An aspartate in an exposed loop of the XisI protein from a Nostoc cyanobacterium sits at the meeting point of two binding loops of a 126-residue nanobody. XisI is the target here, and the nanobody is the binder. All structures and binding effects below are predicted by computation, not measured in a laboratory.

Target sequence: MDRVDRYRQNVRDFLENFAADDPEAQLIFDNERDRYLVMHNGWRGEYRIYGCAMQLDLIEGKVWIQHNSTEIFIDRELIGRGVAPQDIVLGFRSPSVRERLAAALLKDVGNKP

Starting nanobody: EVQLLESGGGLVQAGDSLRLSCAASGRPLKYYTMGWFRQAPGKEREFVAAISYNGVNTYYADSVKGRFTISRDNAKNTVYLQMNSLKPEDTAIYYCAATRWAWRTDDEFGRLAQYWGQGTQVTVSS

Predicted starting complex, target first:
């Protein structure tokens, strides 16, 4: 069983569980390009609720968290499903921030969310 | 579809304790942050407490810190608010709410909440 295929399945399963037949949570999966999104699409009275809830990509064998507008600890959810911590990339952080976070992880188990 | 039902309210004296429950029906709210709000007559609804979907993070309004405890039982799809050392100013209708949005302020949680309960009355006499 290919590790990257397992990661694809883990990402799809997580997002499908999040959406869970909620009409306000719309899944958009591009399996050929490994782009996996859930959109918020709804209303609160007169206020429009619309935007990306989460976007997860597979890039070069790693799971990139590109966007998260939820309270979910996506990294913890992915680790619990079998994604290795070193294979998770915080894509919503700049490259320089990612370098600092990687250095901190090597020295400490971390207090970072 | 999804319905939140609060229970456990009542009339008590200052210093007493109450435990509120909020049961979700329909489908499980696994990935929701759950919260409690309250509204006294003639006042705006205010944030009381919230608990993250996995129970790791809890949040409290300053007015209730140390006296109230929020908890959840995901197997029962239920959220609890243990209210100790009740004061007359805690008198209000208490509402349960649920959101999956990130929120930075108390008002933001209220605006983003997808589900609200109908409320349970808590009255604290001196």
């Amino acid at each position: 069983m290919d590790r990257v295929d397992r990661y694809r399945q883990n990402v799809r399963d997580f997002l499908e569980n999040f959406a869970a037949d909620d009409p306000e949570a719309q899944l958009i999966f591009d399996n050929e390009r490994d782009r996996y999104l859930v959109m918020h699409n709804g209303w609160r009275g007169e206020y429009r609720i619309y935007g990306c809830a989460m976007q997860l990509d597979l890039i070069e064998g790693k799971v990139w968290i590109q966007h998260n507008s939820t309270e979910i600890f996506i990294d913890r959810e992915l680790i619990g499903r079998g994604v290795a911590p070193q294979d998770i990339v915080l894509g919503f952080r700049s490259p320089s921030v990612r370098e600092r976070l990687a250095a901190a992880l090597l020295k400490d188990v971390g207090n970072k969310p | 579809e999804v319905q939140l039902l609060e229970s456990g309210g009542g009339l008590v004296q200052a210093g007493d304790s109450l435990r509120l429950s909020c049961a979700a029906s329909g489908r499980p709210l696994k990935y929701y942050t759950m919260g409690w709000f309250r509204q006294a007559p003639g006042k705006e609804r205010e944030f009381v407490a919230a608990i993250s979907y996995n129970g790791v993070n809890t949040y409290y309004a300053d007015s209730v810190k140390g006296r109230f405890t929020i908890s959840r039982d995901n197997a029962k799809n239920t959220v609890y608010l243990q209210m100790n050392s009740l004061k007359p100013e805690d008198t209000a209708i208490y509402y349960c709410a649920a959101t999956r949005w990130a929120w930075r302020t108390d008002d933001e949680f209220g605006r983003l909440a997808q589900y609200w309960g109908q409320g349970t009355q808590v009255t604290v006499s001196s």

Numbering runs sequentially along each chain and follows no antibody scheme. That aspartate, target D22, meets binder R27 and Y32 from CDR1 and R100 and Q114 from CDR3. Binder Y31 lies against target helix residues F14, N17, F18 and E77, CDR2 faces target I72 and F73, and CDR3 also reaches target H40, R44, I49 and S69. Each mutant is compared with the parent sequence, the best design so far, which changes only when a mutant beats it.

In the presence of V to F at position 56 and W to N at position 101, predicted binding appears unaffected. In CDR2, F56 trades the valine's contact with target F73 for one with R76. In CDR3, N101 gives up target I49 and S69 but hydrogen-bonds to H40, so gains and losses may cancel.

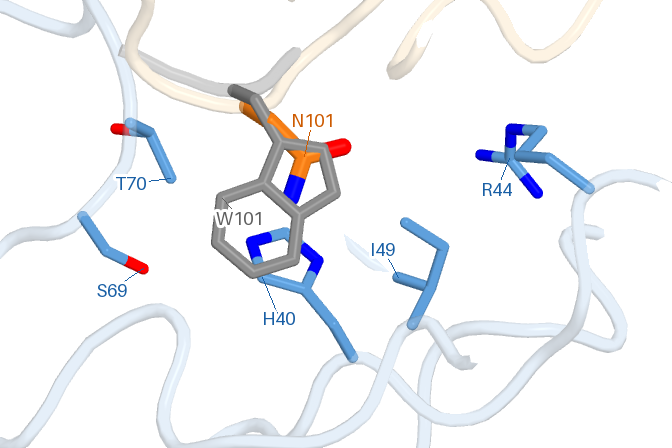
W to N at position 101, with the old side chain gray, the new one orange, and target H40, I49 and S69 blue. Throughout, dashed lines are the polar contacts of just the one model drawn; the discussion ignores those that don't recur across predictions.

If N to W at position 54 is introduced, the computed verdict is impairment. The asparagine only grazes target F73 and R76, whereas the tryptophan rests against F73. However, binder Y53 loses its hydrogen bond to the F73 backbone and binder W101 shifts, suggesting that the added bulk disturbs the fit.

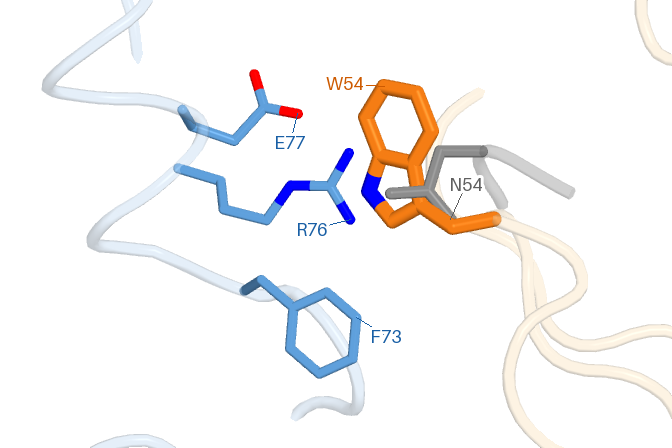
N to W at position 54, with target F73, R76 and E77.

As a result of R to Y at position 27 and A to Y at position 113, predicted affinity decreases. Y27 lies against target A20 and D21, without the arginine's salt bridge to D22. Y113 keeps the backbone hydrogen bond to target R44, while binder Y31 loses its bond to target E77. The missing charge may matter, but neither substitution is isolated.

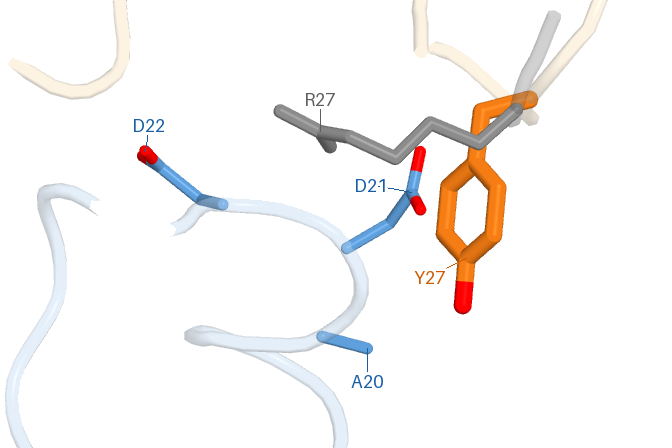
R to Y at position 27, with target A20, D21 and D22.

I'd call L to I at position 112 neutral for modelled binding. The hydrogen bond to target R44 comes from the backbone and survives the swap. The isoleucine adds contact with target I49, perhaps offset by binder W103 letting go of target E71.

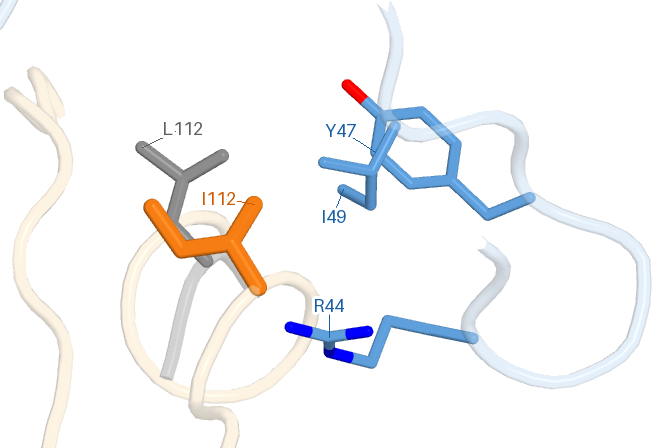
L to I at position 112, with target R44, Y47 and I49.

Against the target, the mutant with Y to R at position 53 is predicted to perform far worse than the parent sequence. The tyrosine rests on target I72 and hydrogen-bonds to E77 and the F73 backbone. Although arginine might seem a natural partner for E77, the mutant has no reliably placed complex, so its contacts cannot be read.

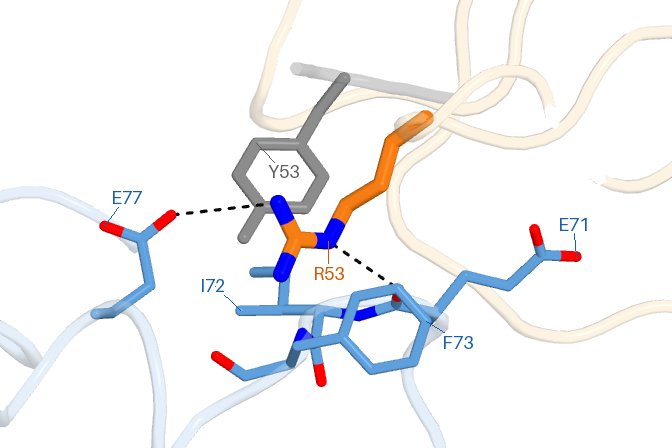
Y to R at position 53, with target I72, F73 and E77.

Looking at R to D at position 100 together with Q to N at position 114, the computed verdict is strongly unfavorable. Both original residues engage target D22, and R100 also hydrogen-bonds to the target F18 backbone. No trustworthy binding mode emerges. An acid facing D22 plausibly repels it, though the shorter N114 may contribute.

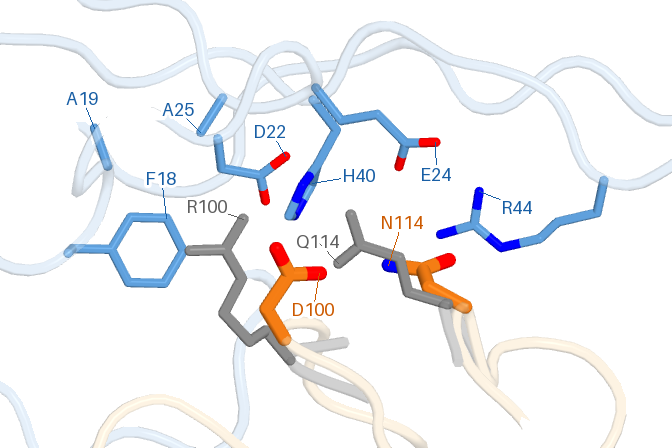
R to D at position 100 and Q to N at position 114, laid onto the parent's pose beside target F18, D22, E24 and R44.

With Y to F at position 32 and Y to W at position 53, predicted binding appears greatly diminished. F32 lacks the hydroxyl that bonds to target D22 and finds no stable contact. W53 lies against target I72 and E77 but makes neither of the tyrosine's hydrogen bonds. Either loss could be responsible.

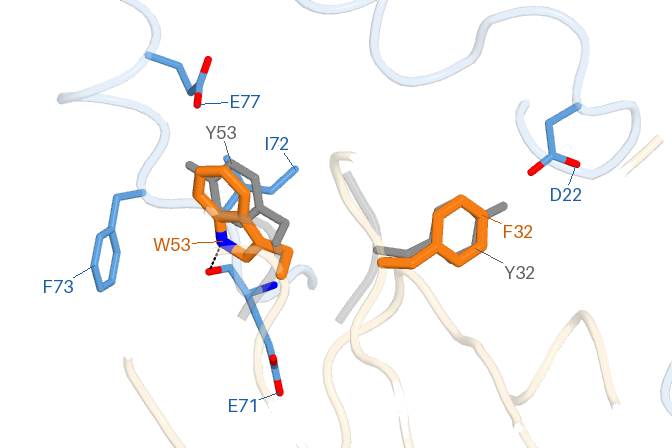
Y to F at position 32 and Y to W at position 53, with target D22, I72, F73 and E77.

If Y to V at position 31 is introduced, binding is expected to be impaired. The tyrosine spans target F14, N17, F18, I72 and E77, with a hydrogen bond to E77. Valine reaches only F18 and seems too small for this patch. Losing the close approach of like charges between binder K30 and target R81 does not make up the difference.

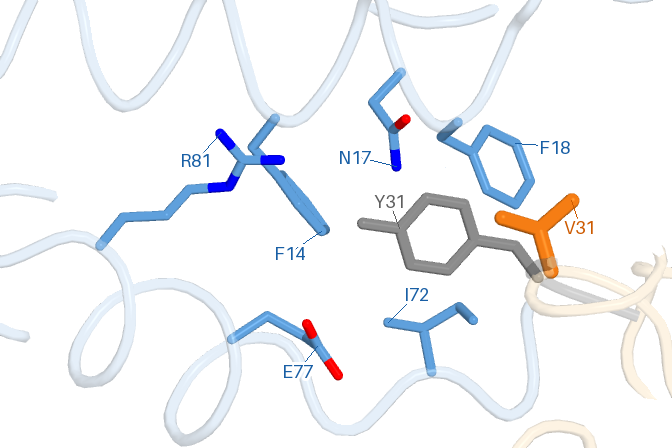
Y to V at position 31, with target F14, N17, F18, I72 and E77.

After Y to P at position 53, predicted affinity holds. Proline touches target E71 but abandons I72 and both of the tyrosine's hydrogen bonds, and binder W103 and L112 lose backbone bonds too. The contacts do not explain this tolerance.

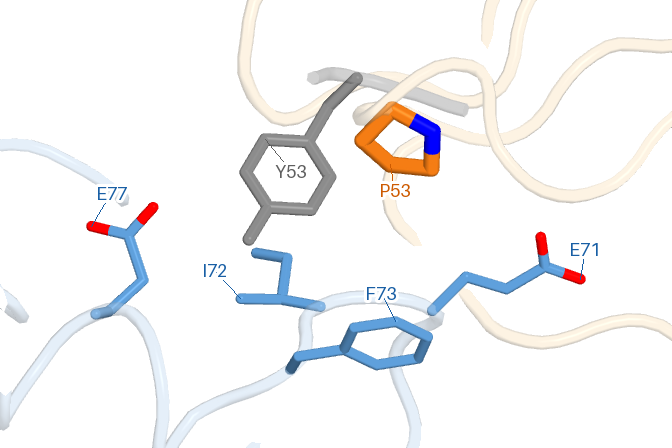
Y to P at position 53, with target E71, I72, F73 and E77.

I'd call Y to V at position 31 combined with Y to K at position 115 a heavy loser for predicted binding. The complex is too uncertain to interpret. V31 again removes the broad ring, but it does less harm alone, so K115 appears to add to the damage even though binder Y115 only brushes target D22.

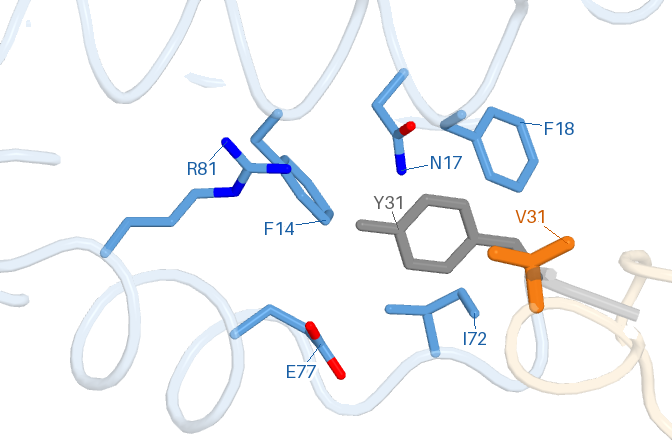
Y to V at position 31, with target F14, N17, F18, I72 and E77.

The mutant with Y to W at position 31 is predicted to perform better than the parent sequence. Tryptophan keeps contact with target F14, N17, F18, I72 and E77, and hydrogen-bonds to N17 instead of E77. Its larger ring probably covers this partly hydrophobic patch more fully while still offering a polar group. W31 is carried forward into the parent sequence.

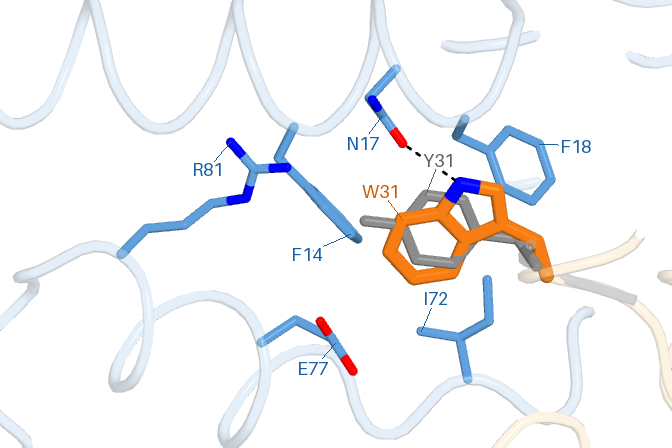
Y to W at position 31, with target F14, N17, F18, I72 and E77.

For Y to W at position 53 together with N to F at position 57, the modelled verdict is strongly unfavorable. W53 bonds to the target E71 backbone in place of F73 and E77. F57 settles on target F73, which the asparagine scarcely reaches, while binder V56 loses it. Both mutants that contain W53 fare poorly, but it is never tested alone.

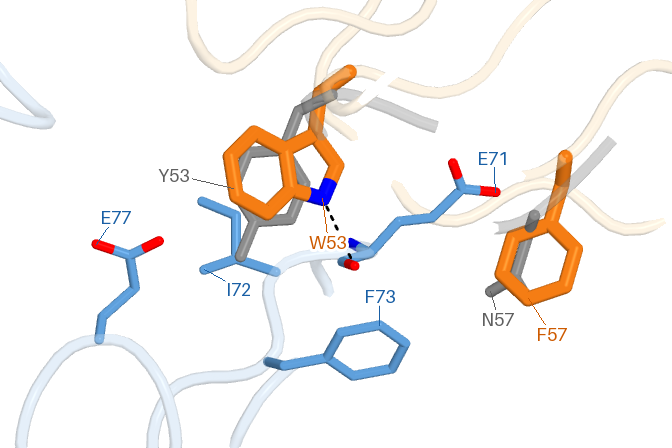
Y to W at position 53 and N to F at position 57, with target E71, I72, F73 and E77.

In the presence of W to I at position 31, computed binding appears sharply diminished. The tryptophan's wide footprint and its bond to target N17 shrink to a glancing contact with target I72. Together with the valine result, this suggests that hydrophobicity without a broad ring is not enough here.

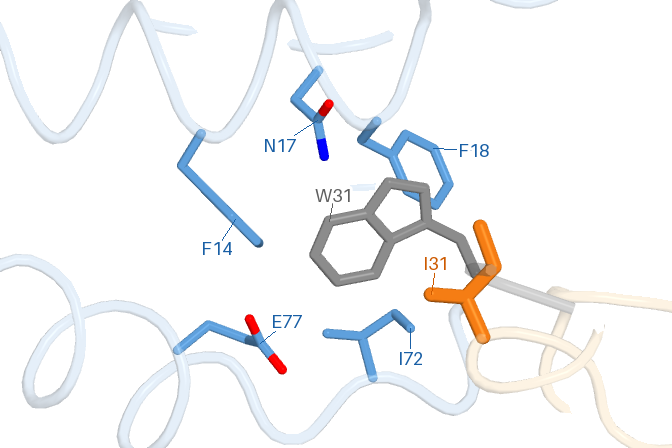
W to I at position 31, with target F14, N17, F18, I72 and E77.

If Y to H at position 53 is introduced, the predicted verdict is severe impairment. Histidine keeps target I72 but bonds to the E71 backbone instead of F73 and E77, and binder V56 comes off target F73. Aromatic character alone does not seem to reproduce the tyrosine's fit.

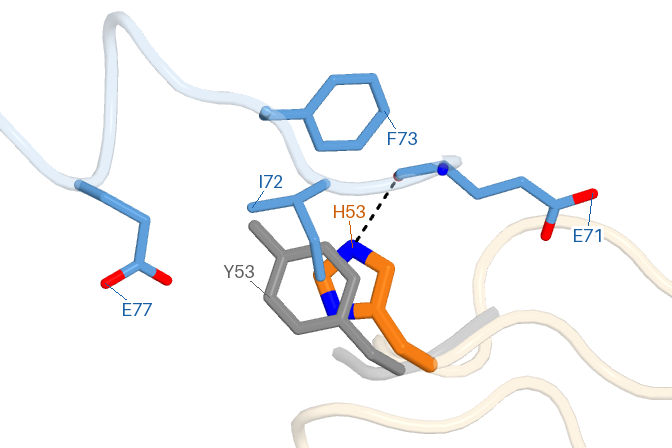
Y to H at position 53, with target E71, I72, F73 and E77.

With L to K at position 112, expected affinity holds. In the current parent the leucine only skims target R44 and I49, and lysine is just as loosely placed near R44, Y47 and I49. This side chain seems to contribute little.

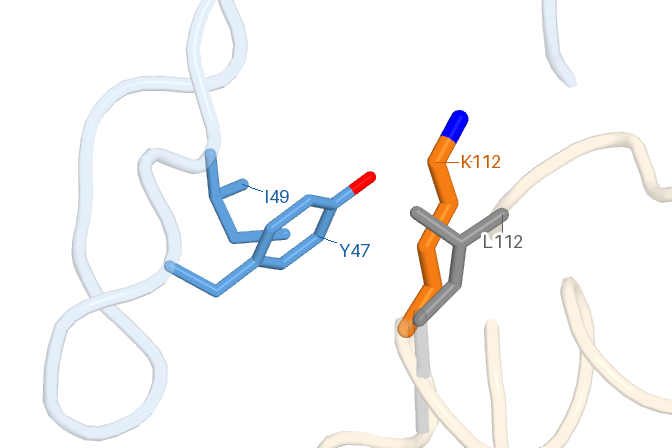
L to K at position 112, with target Y47 and I49.

I'd call W to T at position 101 with R to F at position 104 neutral for predicted binding. Threonine exchanges the tryptophan's packing against target H40, I49 and S69 for faint contact with H40 and S69. Position 104 has no persistent target contact with either residue. As with asparagine, the large ring at 101 looks dispensable.

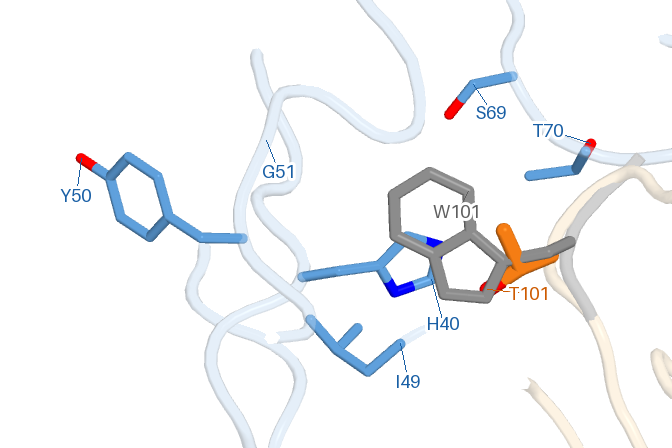
W to T at position 101, with target H40, I49 and S69.

Against the target, the mutant with Y to K at position 53 and L to I at position 112 is computed to perform far worse than the parent sequence. K53 turns to target T70 and I72, leaving F73 and E77, while I112 rests on target Y47 and I49. The binder shifts, and its A102 loses a backbone bond to target S69. Since I112 is neutral in the earlier parent, lysine is the likelier cause.

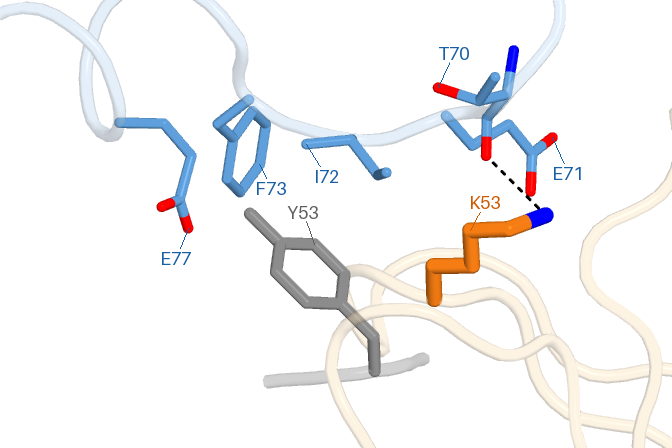
Y to K at position 53, with target T70, I72, F73 and E77.

Looking at W to L at position 101 and W to F at position 103, the predicted verdict is favorable. Leucine keeps target H40 and I49 but releases S69. Phenylalanine draws back from target E71, which gains a hydrogen bond from binder Y59. Smaller side chains may seat CDR3 more comfortably, though neither can be credited separately. Both join the parent sequence.

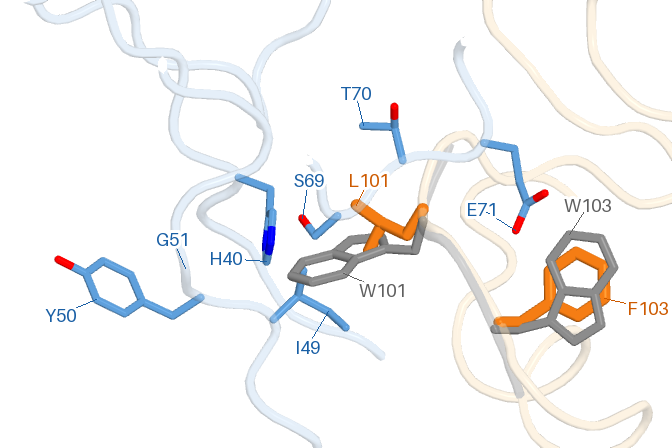
W to L at position 101 and W to F at position 103, with target H40, I49, S69 and E71.

In the presence of R to K at position 100, modelled binding appears enhanced. Lysine retains the arginine's salt bridge to target D22, its packing against F18 and its hydrogen bond to the F18 backbone. Binder R27 and Y32 lose their salt bridge and hydrogen bond to D22, so the contacts do not account for the gain. K100 is kept.

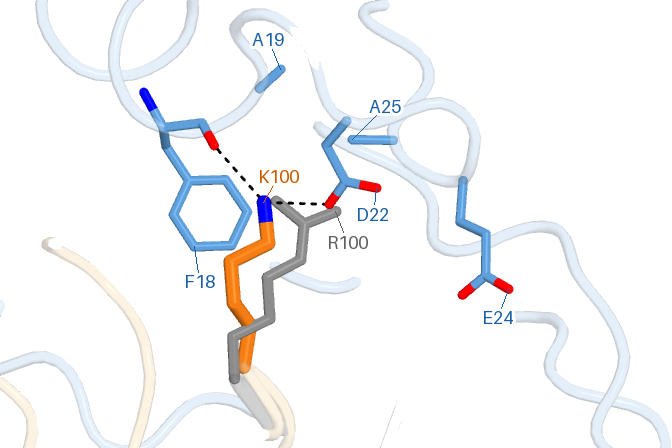
R to K at position 100, with target F18, D22 and E24.

The best design overall therefore carries W31, K100, L101 and F103. It is predicted to bind far better than the starting nanobody, with a confidently modelled interface.

Final sequence: EVQLLESGGGLVQAGDSLRLSCAASGRPLKWYTMGWFRQAPGKEREFVAAISYNGVNTYYADSVKGRFTISRDNAKNTVYLQMNSLKPEDTAIYYCAATKLAFRTDDEFGRLAQYWGQGTQVTVSS

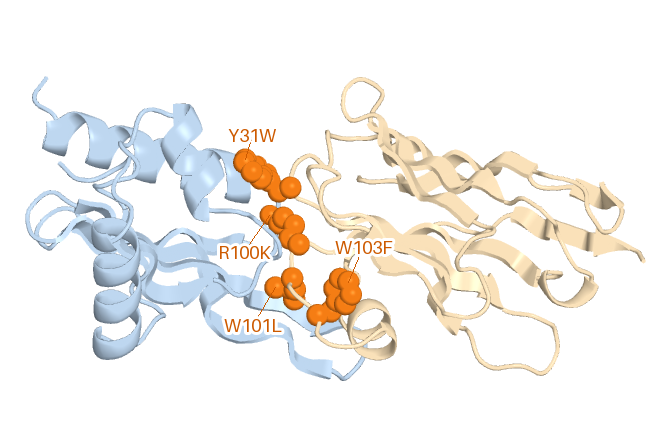
The final complex, with the target pale blue, the binder pale orange and the side chains that differ from the start as orange spheres.

For this target, the predictions favor a large aromatic residue at binder position 31, with tryptophan the best tried, covering target F14, N17, F18, I72 and E77. They favor a positive charge at binder position 100, lysine over arginine, between target D22 and the F18 backbone. Binder R27 and Q114 remain beside D22 in the best design, though neither is varied alone. At position 53, tyrosine supplies packing on target I72 and hydrogen bonds to E77 and the F73 backbone, and only proline matches it among the replacements tried. In CDR3, leucine at 101 against target H40 and I49 is favored together with phenylalanine at 103. Binder positions 102, 112 and 113 hold target S69 and R44 through backbone bonds, and 112 accepts varied side chains.

The predictions argue against valine or isoleucine at binder position 31, arginine or histidine at 53, and tryptophan at 54. On the weaker evidence of paired substitutions, they also discourage tryptophan or lysine at 53, lysine at 115, and trading away the positive charge at 27 or 100 or the hydroxyl at 32 near target D22.